# Nanobody contacts on an Actinomycetes PE domain-containing protein

A histidine stood in the middle of the site, on a helical face of this PE domain-containing protein from Actinomycetes, with acidic residues about one turn away and a lysine two turns in the other direction.

Target sequence: MHSAGPGGYRFEPGTVAALISRWEDVLHGLQSDQKVQEMALASAQPPSPDPPAVEQARLVQASLQRCIDHNVSMQRQAYAYINALKKATGTYTQHDAEVADALGKVNPGNSAPGGIYQ

Starting nanobody (VHH): QVQLQESGGGLVQPGGSLRLSCAASGDISRIYDVGWYRQAPGHQRELVAVKRRYGRDLYTESVKGRFTISRDNARKMVYLQMNSLKPEDTAVYYCNADVYLRDGGIYEFYNYWGQGTQVTVSS

The two are predicted to dock like this:
Amino acid sequence: MHSAGPGGYRFEPGTVAALISRWEDVLHGLQSDQKVQEMALASAQPPSPDPPAVEQARLVQASLQRCIDHNVSMQRQAYAYINALKKATGTYTQHDAEVADALGKVNPGNSAPGGIYQ
Amino acid sequence: QVQLQESGGGLVQPGGSLRLSCAASGDISRIYDVGWYRQAPGHQRELVAVKRRYGRDLYTESVKGRFTISRDNARKMVYLQMNSLKPEDTAVYYCNADVYLRDGGIYEFYNYWGQGTQVTVSS
Repeated sequence: MHSAGPGGYRFEPGTVAALISRWEDVLHGLQSDQKVQEMALASAQPPSPDPPAVEQARLVQASLQRCIDHNVSMQRQAYAYINALKKATGTYTQHDAEVADALGKVNPGNSAPGGIYQ
Repeated sequence: QVQLQESGGGLVQPGGSLRLSCAASGDISRIYDVGWYRQAPGHQRELVAVKRRYGRDLYTESVKGRFTISRDNARKMVYLQMNSLKPEDTAVYYCNADVYLRDGGIYEFYNYWGQGTQVTVSS
């Protein structure tokens, strides 16, 4: 059940929980992909000591590092979004459920860049 | 509140086998990737094998075909079967897990390491 009609919006707490869960899986996927990228970076060694081979390997390594940096940036954004949604749902009460069959609004909190990872 | 405890390391001759175990305990909401890394003296810690929640298992090239990672979700255990061991496999092996924990009403993504277990392959 989504919009109820003109000027109104209803949402179910379980719908927000499902959304949080899906974004948690997105974040995990980014972190798992980072492991693949790190393995690729570690494997991007020159095939020979010749200067052209060394230079080509350096270019590949730089490109892989930029991909990793972008992935980490996306992880931080996902963290901020997930935490805002969790803060909004942390105040849902039994009284709100009794008011009823009407949805309460989700009020996102502050984003927290630089979350606790590692 | 999450703890990872490795076991099964030891001294083995080249060509031998060992099975490492990692027991995860604590108030874990969800476990994602989990696996094994190793560090030899004077070297950087390297990925050995990772069981991914989604996608294929990862193995570093030097262990493919010799090592197998497996997971028992019911027992919260991860295993690394190491066959055809070589002196180059000598290292401290660390269990590592990506988990979500609930912290004050907010889930936080954490990465935990075990204490390590020594594997020595000597001729």

All structures, and the effect of every swap, were computed rather than measured. Numbering runs sequentially along each chain, not by an antibody scheme.

That histidine, target H28, initially lay against binder Y32, D33 and Y54. Around it, salt bridges joined binder R30 to target D25, binder R52 to target D33, and binder D33 and D98 to target K35.

## The loops around target H28 and K35

Under V50I, D98S, I106L and E108N, predicted binding in round 1 was far worse than for the starting design. The variant could not be placed reliably. Of these positions, only D98 had made a steady contact, so losing its charge opposite target K35 was a possible cause.

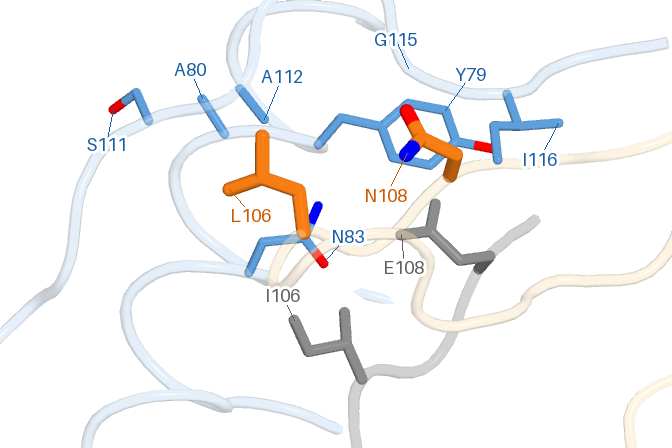
I106L and E108N laid onto the earlier pose, with old side chains gray, new ones orange and target residues, including Y79, N83 and I116, blue. Here and below, any dashes link polar atoms that lie close in one sampled model; the discussion ignores those that don't recur across predictions.

With D33N and Y100N in round 2, modelled binding came out about equal to the best design so far, though in a different pose. The neutral binder N33 gave up target H28 and K35 for hydrogen bonds to target S32 and D33. Binder N100 hydrogen-bonded to target H28, where the tyrosine had rested on target E24. Neither swap was kept.

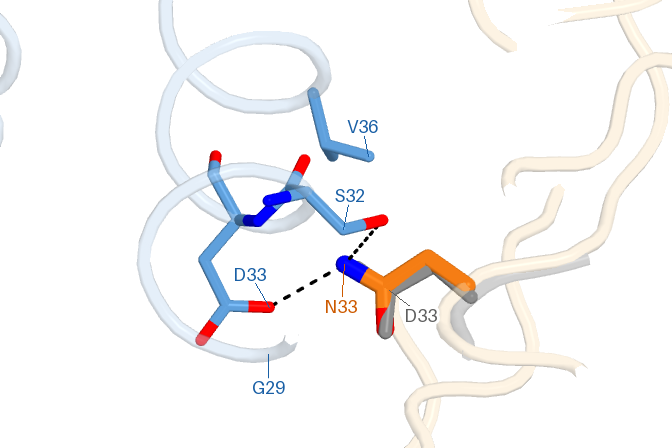
D33N near target S32, D33 and V36, with the old binder laid onto the new pose.

In round 3, D33E, Y100F, I106N and N111Q together impaired predicted binding. Glutamate kept the charge of binder D33, but its extra length may have fitted poorly among target H28, S32 and K35. No dependable pose was available to check this.

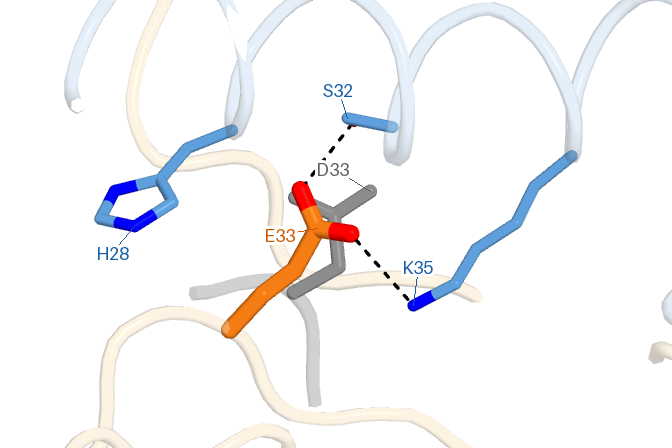
D33E beside target H28, S32 and K35.

Prediction placed round 4, R53M, D98Q, Y100S and G105S, about level with the best design so far. Binder Q98 traded the salt bridge for a hydrogen bond to target Q31, and the small S100 lost contact with target E24. The charge at position 98 was thus dispensable in this combination, making it an incomplete explanation for round 1. The starting design stayed.

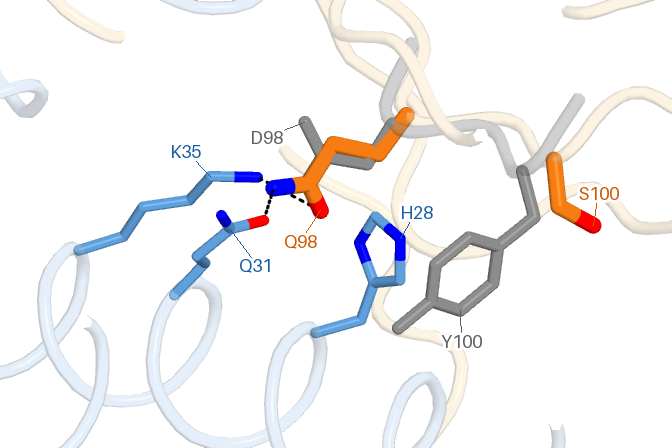
D98Q and Y100S near target H28, Q31 and K35, with the old binder laid onto the new pose.

## The polar patch at target S32 and D33, and its surroundings

For round 5, Y32R, R52V and Y107F, expected binding was far weaker than for the best design so far, and the pose was unresolved. Binder Y32 had hydrogen-bonded to target D25 and leaned on target H28, while binder R52 had engaged target S32 and D33, polar work that valine cannot do. Either loss could have mattered.

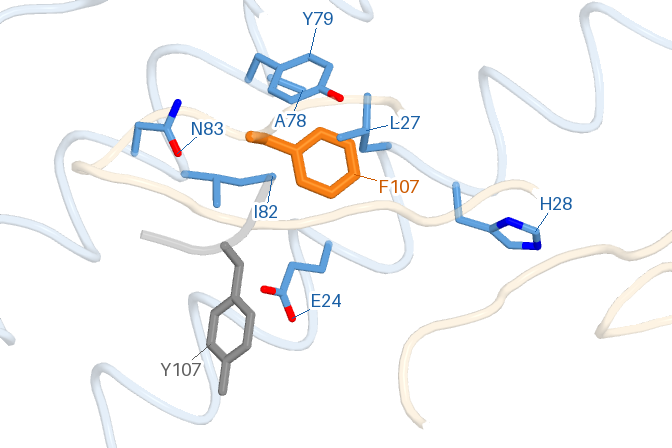
Y107F laid onto the earlier pose, near target E24, L27 and I82.

Under S29F, D33I and R52T in round 6, computed binding was far worse, with no trustworthy placement. Binder D33 and R52 had both hydrogen-bonded to target S32 and paired with opposite charges. A hydrophobic isoleucine and a short threonine probably served that patch poorly.

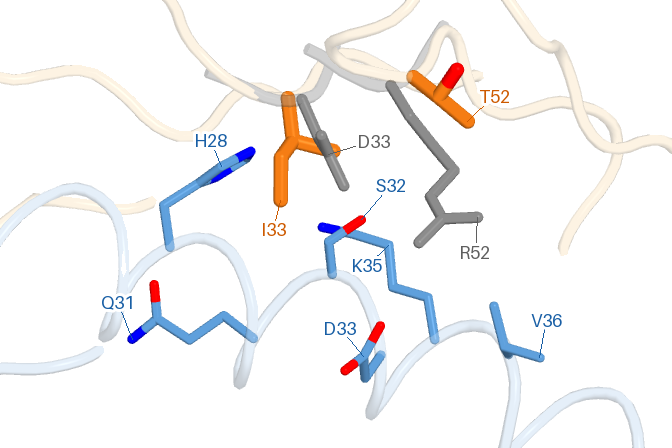
D33I and R52T laid onto the earlier pose, near target S32, D33 and K35.

With D33Q, L58F, E108S and F109D, predicted binding in round 7 came out far weaker. The swaps removed a charge facing target K35, enlarged the leucine against target V36 and M39, and put an acid where a ring had met target Q31 and Y117. The uncertain structure could not separate these effects.

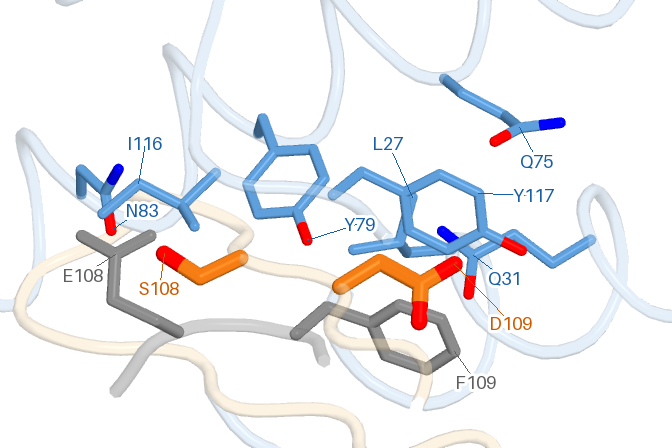
F109D and E108S laid onto the earlier pose, near target Q31, Y79 and Y117.

Swapped into the best design so far in round 8, R52K, I106G and Y110R severely impaired modelled binding and left the pose in doubt. Only R52 had held steady contacts. Lysine kept its charge but lacks arginine's broad hydrogen-bonding group, which target S32 and D33 may have favored. The other swaps could also have disturbed CDR3's shape.

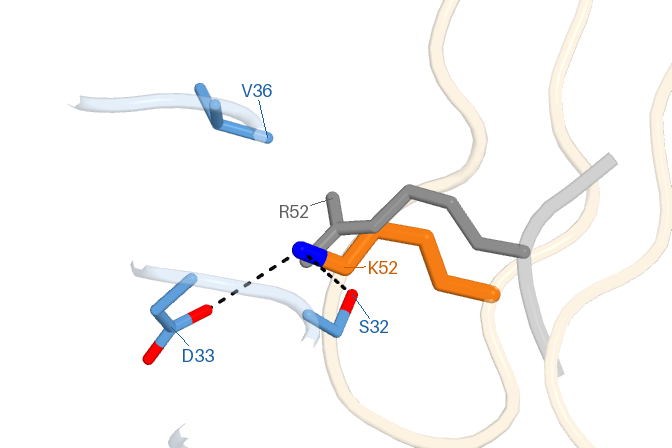
R52K beside target S32, D33 and V36.

## The aromatic contacts at target H28 and E24

Prediction put round 9, Y32F, D33E, Y54F and N111Y, far below the best design so far. No reliable complex emerged. Y32F removed the hydroxyl that had probably bonded to target D25, D33E lengthened the acid beside target H28, and N111Y added bulk by target Y117, but none was tested alone.

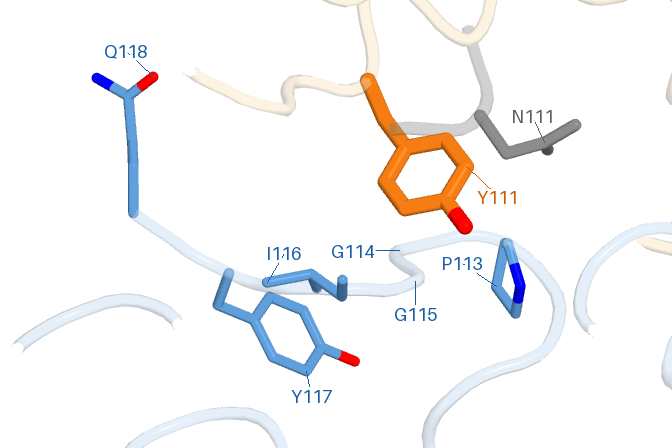
N111Y beside target P113 through Q118.

For round 10, S29F, V34T, R53Y and Y100R, expected binding was on par with the best design so far. In a shifted pose, binder R100 still lay against target E24 and added a salt bridge to it, while the other new residues made no lasting contact. The extra charge pair brought no net gain, and nothing was carried forward.

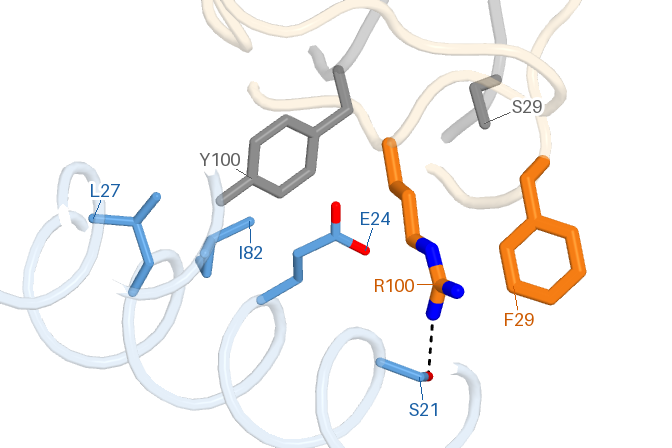
Y100R and S29F, shown with target S21, E24, L27 and I82.

Under R52Q, Y100F and Y107G in round 11, predicted binding was far worse, without a credible pose. Glutamine could not form the salt bridge to target D33, and glycine may have loosened CDR3. Every replacement of binder R52 had now accompanied a large drop, though always alongside other swaps.

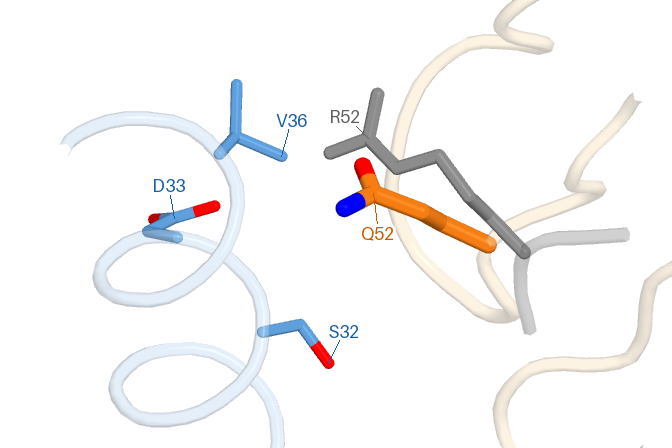
R52Q beside target S32, D33 and V36.

## The ends of the site at target T91 and M39

With G105I and N111T in round 12, modelled binding came out stronger than for the starting design, and both swaps were kept. Binder I105 packed against target T91, offering a nonpolar surface that glycine lacked, while binder T111 let go of target Y117. The pose shifted, bringing framework L47 onto target K35 and ending the packing of binder D33 and Y54 against target H28. Either swap could have driven the gain.

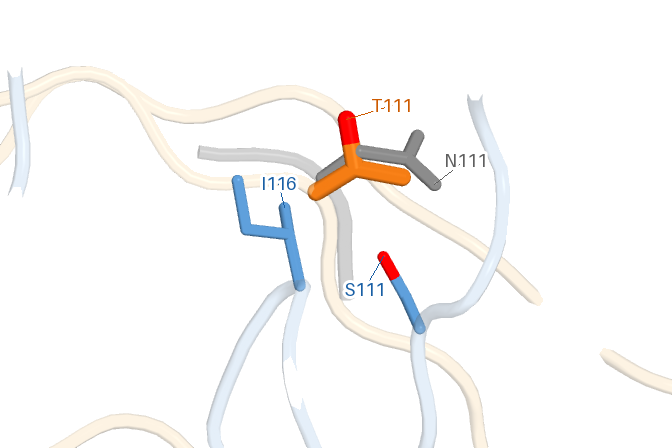
N111T near target S111 and I116, with the old binder laid onto the new pose.

Added to that design in round 13, Y54R, R56P, L58A and T111N boosted predicted binding, and all were carried forward. The smaller binder A58 kept target M39 but released target K35 and V36, and binder R52 regained a hydrogen bond to target S32. Binder R54 and P56 made no steady contact, so CDR2 may simply have seated better. The restored N111 only grazed target Y117, suggesting that threonine had not been essential.

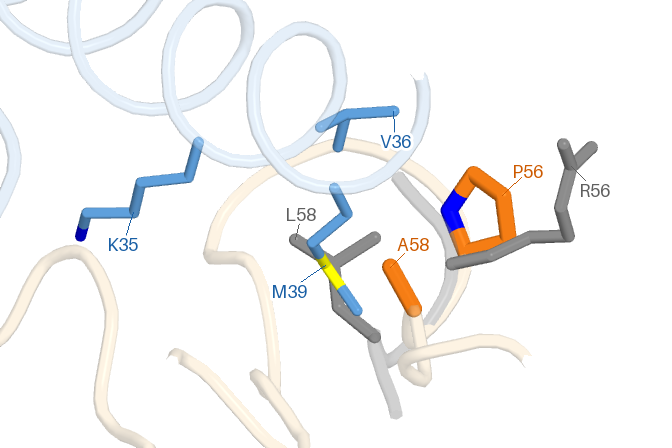
L58A and R56P, shown with target K35, V36 and M39.

## CDR3 between target S21 and K86

Prediction placed round 14, Y100K, I106V and E108S, above the best design so far, and all three were kept. As the pose shifted, binder K100 left the tyrosine's partner, target E24, for a hydrogen bond to target S21 and a salt bridge with target D25. Binder V106 kept target T91 and exchanged target T93 for the nonpolar A17 and I20, a natural setting for valine. Binder S108 hydrogen-bonded to target K86, where glutamate had met target T93 and H95.

Elsewhere, binder D98 gained a hydrogen bond to target H28 and binder F109 settled on target E24. Binder R30 lost its salt bridge and R52 its hydrogen bond, so CDR3 seemed to take on more of the interface.

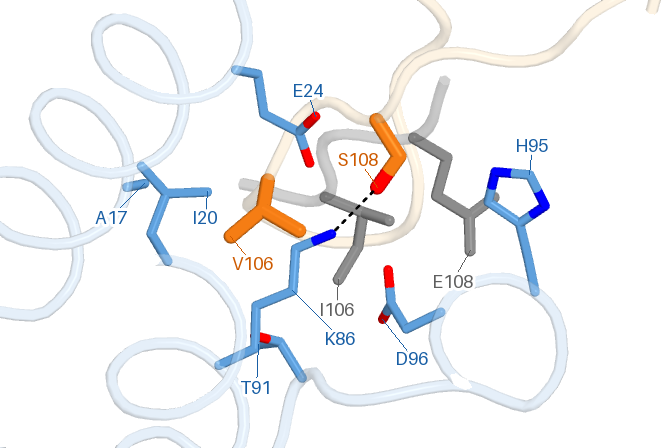
I106V and E108S near target A17, I20, K86 and T91, with the old binder laid onto the new pose.

For round 15, Y59W, D98E and K100L, expected binding was weaker than for the best design so far. Binder E98 preserved the contacts with target H28 and K35, and binder W59, like the tyrosine, only brushed target M39. Binder L100 lost target S21 and D25, and binder V106 slipped off target I20. Losing the lysine's polar contacts was the likeliest cause in this pose, and the swaps were dropped.

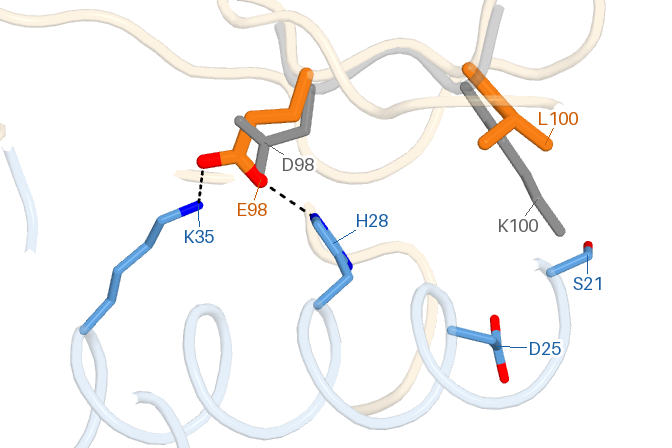
D98E and K100L beside target S21, D25, H28 and K35.

Under D98E and S108R in round 16, computed binding was essentially unaffected. Binder E98 again held its contacts, supporting that reading of round 15. Binder R108 formed a salt bridge with target D96 and a hydrogen bond to the backbone of target T91, but sat near the like charge of target K86. Binder F109 also lost its backbone hydrogen bond to target H95. Gains and losses plausibly cancelled, and neither swap was kept.

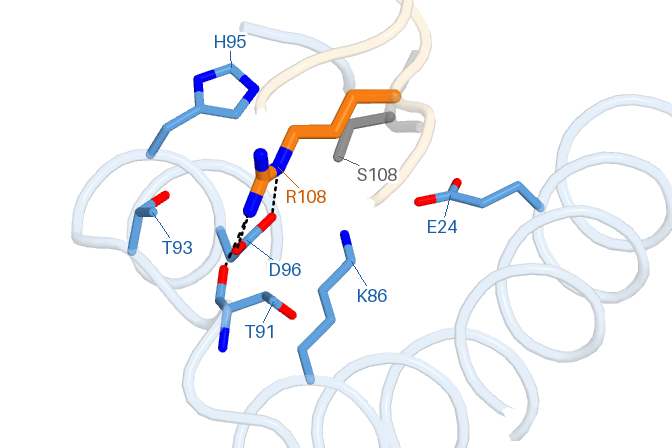
S108R among target K86, T91, H95 and D96.

## The whole interface

The best design overall came from round 14 and carried Y54R, R56P, L58A, Y100K, G105I, I106V and E108S. Its predicted binding was far better than the starting design's, with moderate confidence in the modelled interface.

Final sequence: QVQLQESGGGLVQPGGSLRLSCAASGDISRIYDVGWYRQAPGHQRELVAVKRRRGPDAYTESVKGRFTISRDNARKMVYLQMNSLKPEDTAVYYCNADVKLRDGIVYSFYNYWGQGTQVTVSS

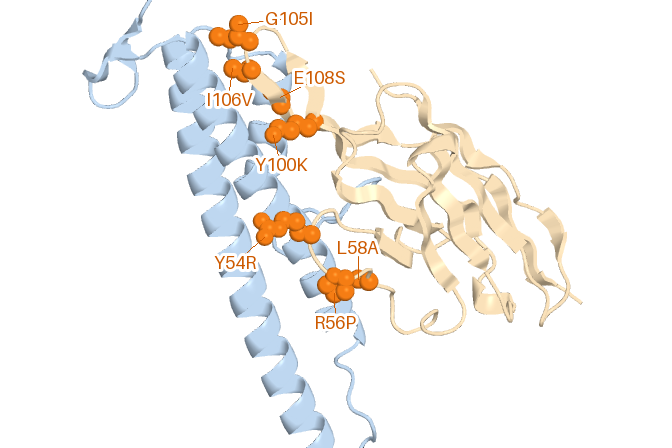
The final complex, with the target pale blue, the binder pale orange and side chains that differ from the start as orange spheres.

The predictions favored a polar centre: binder Y32 against target D25 and H28, aspartate at binder position 33 and an acid at 98 facing target H28 and K35, and binder R52 opposite target D33. In CDR3 they favored lysine at 100 for target S21 and D25, branched hydrophobic residues at 105 and 106 for the target patch of A17, I20 and T91, and serine at 108 beside target K86, where arginine brought no evident gain. The rings of binder F109 and Y110 covered target E24, H28 and H95, while binder L47 and a small A58 sufficed at target M39.

The changes to avoid were replacing binder R52, even with lysine, putting a longer or hydrophobic residue at binder position 33, and making position 100 hydrophobic once it faced target D25. Because swaps always came in groups, each of these preferences remained an inference.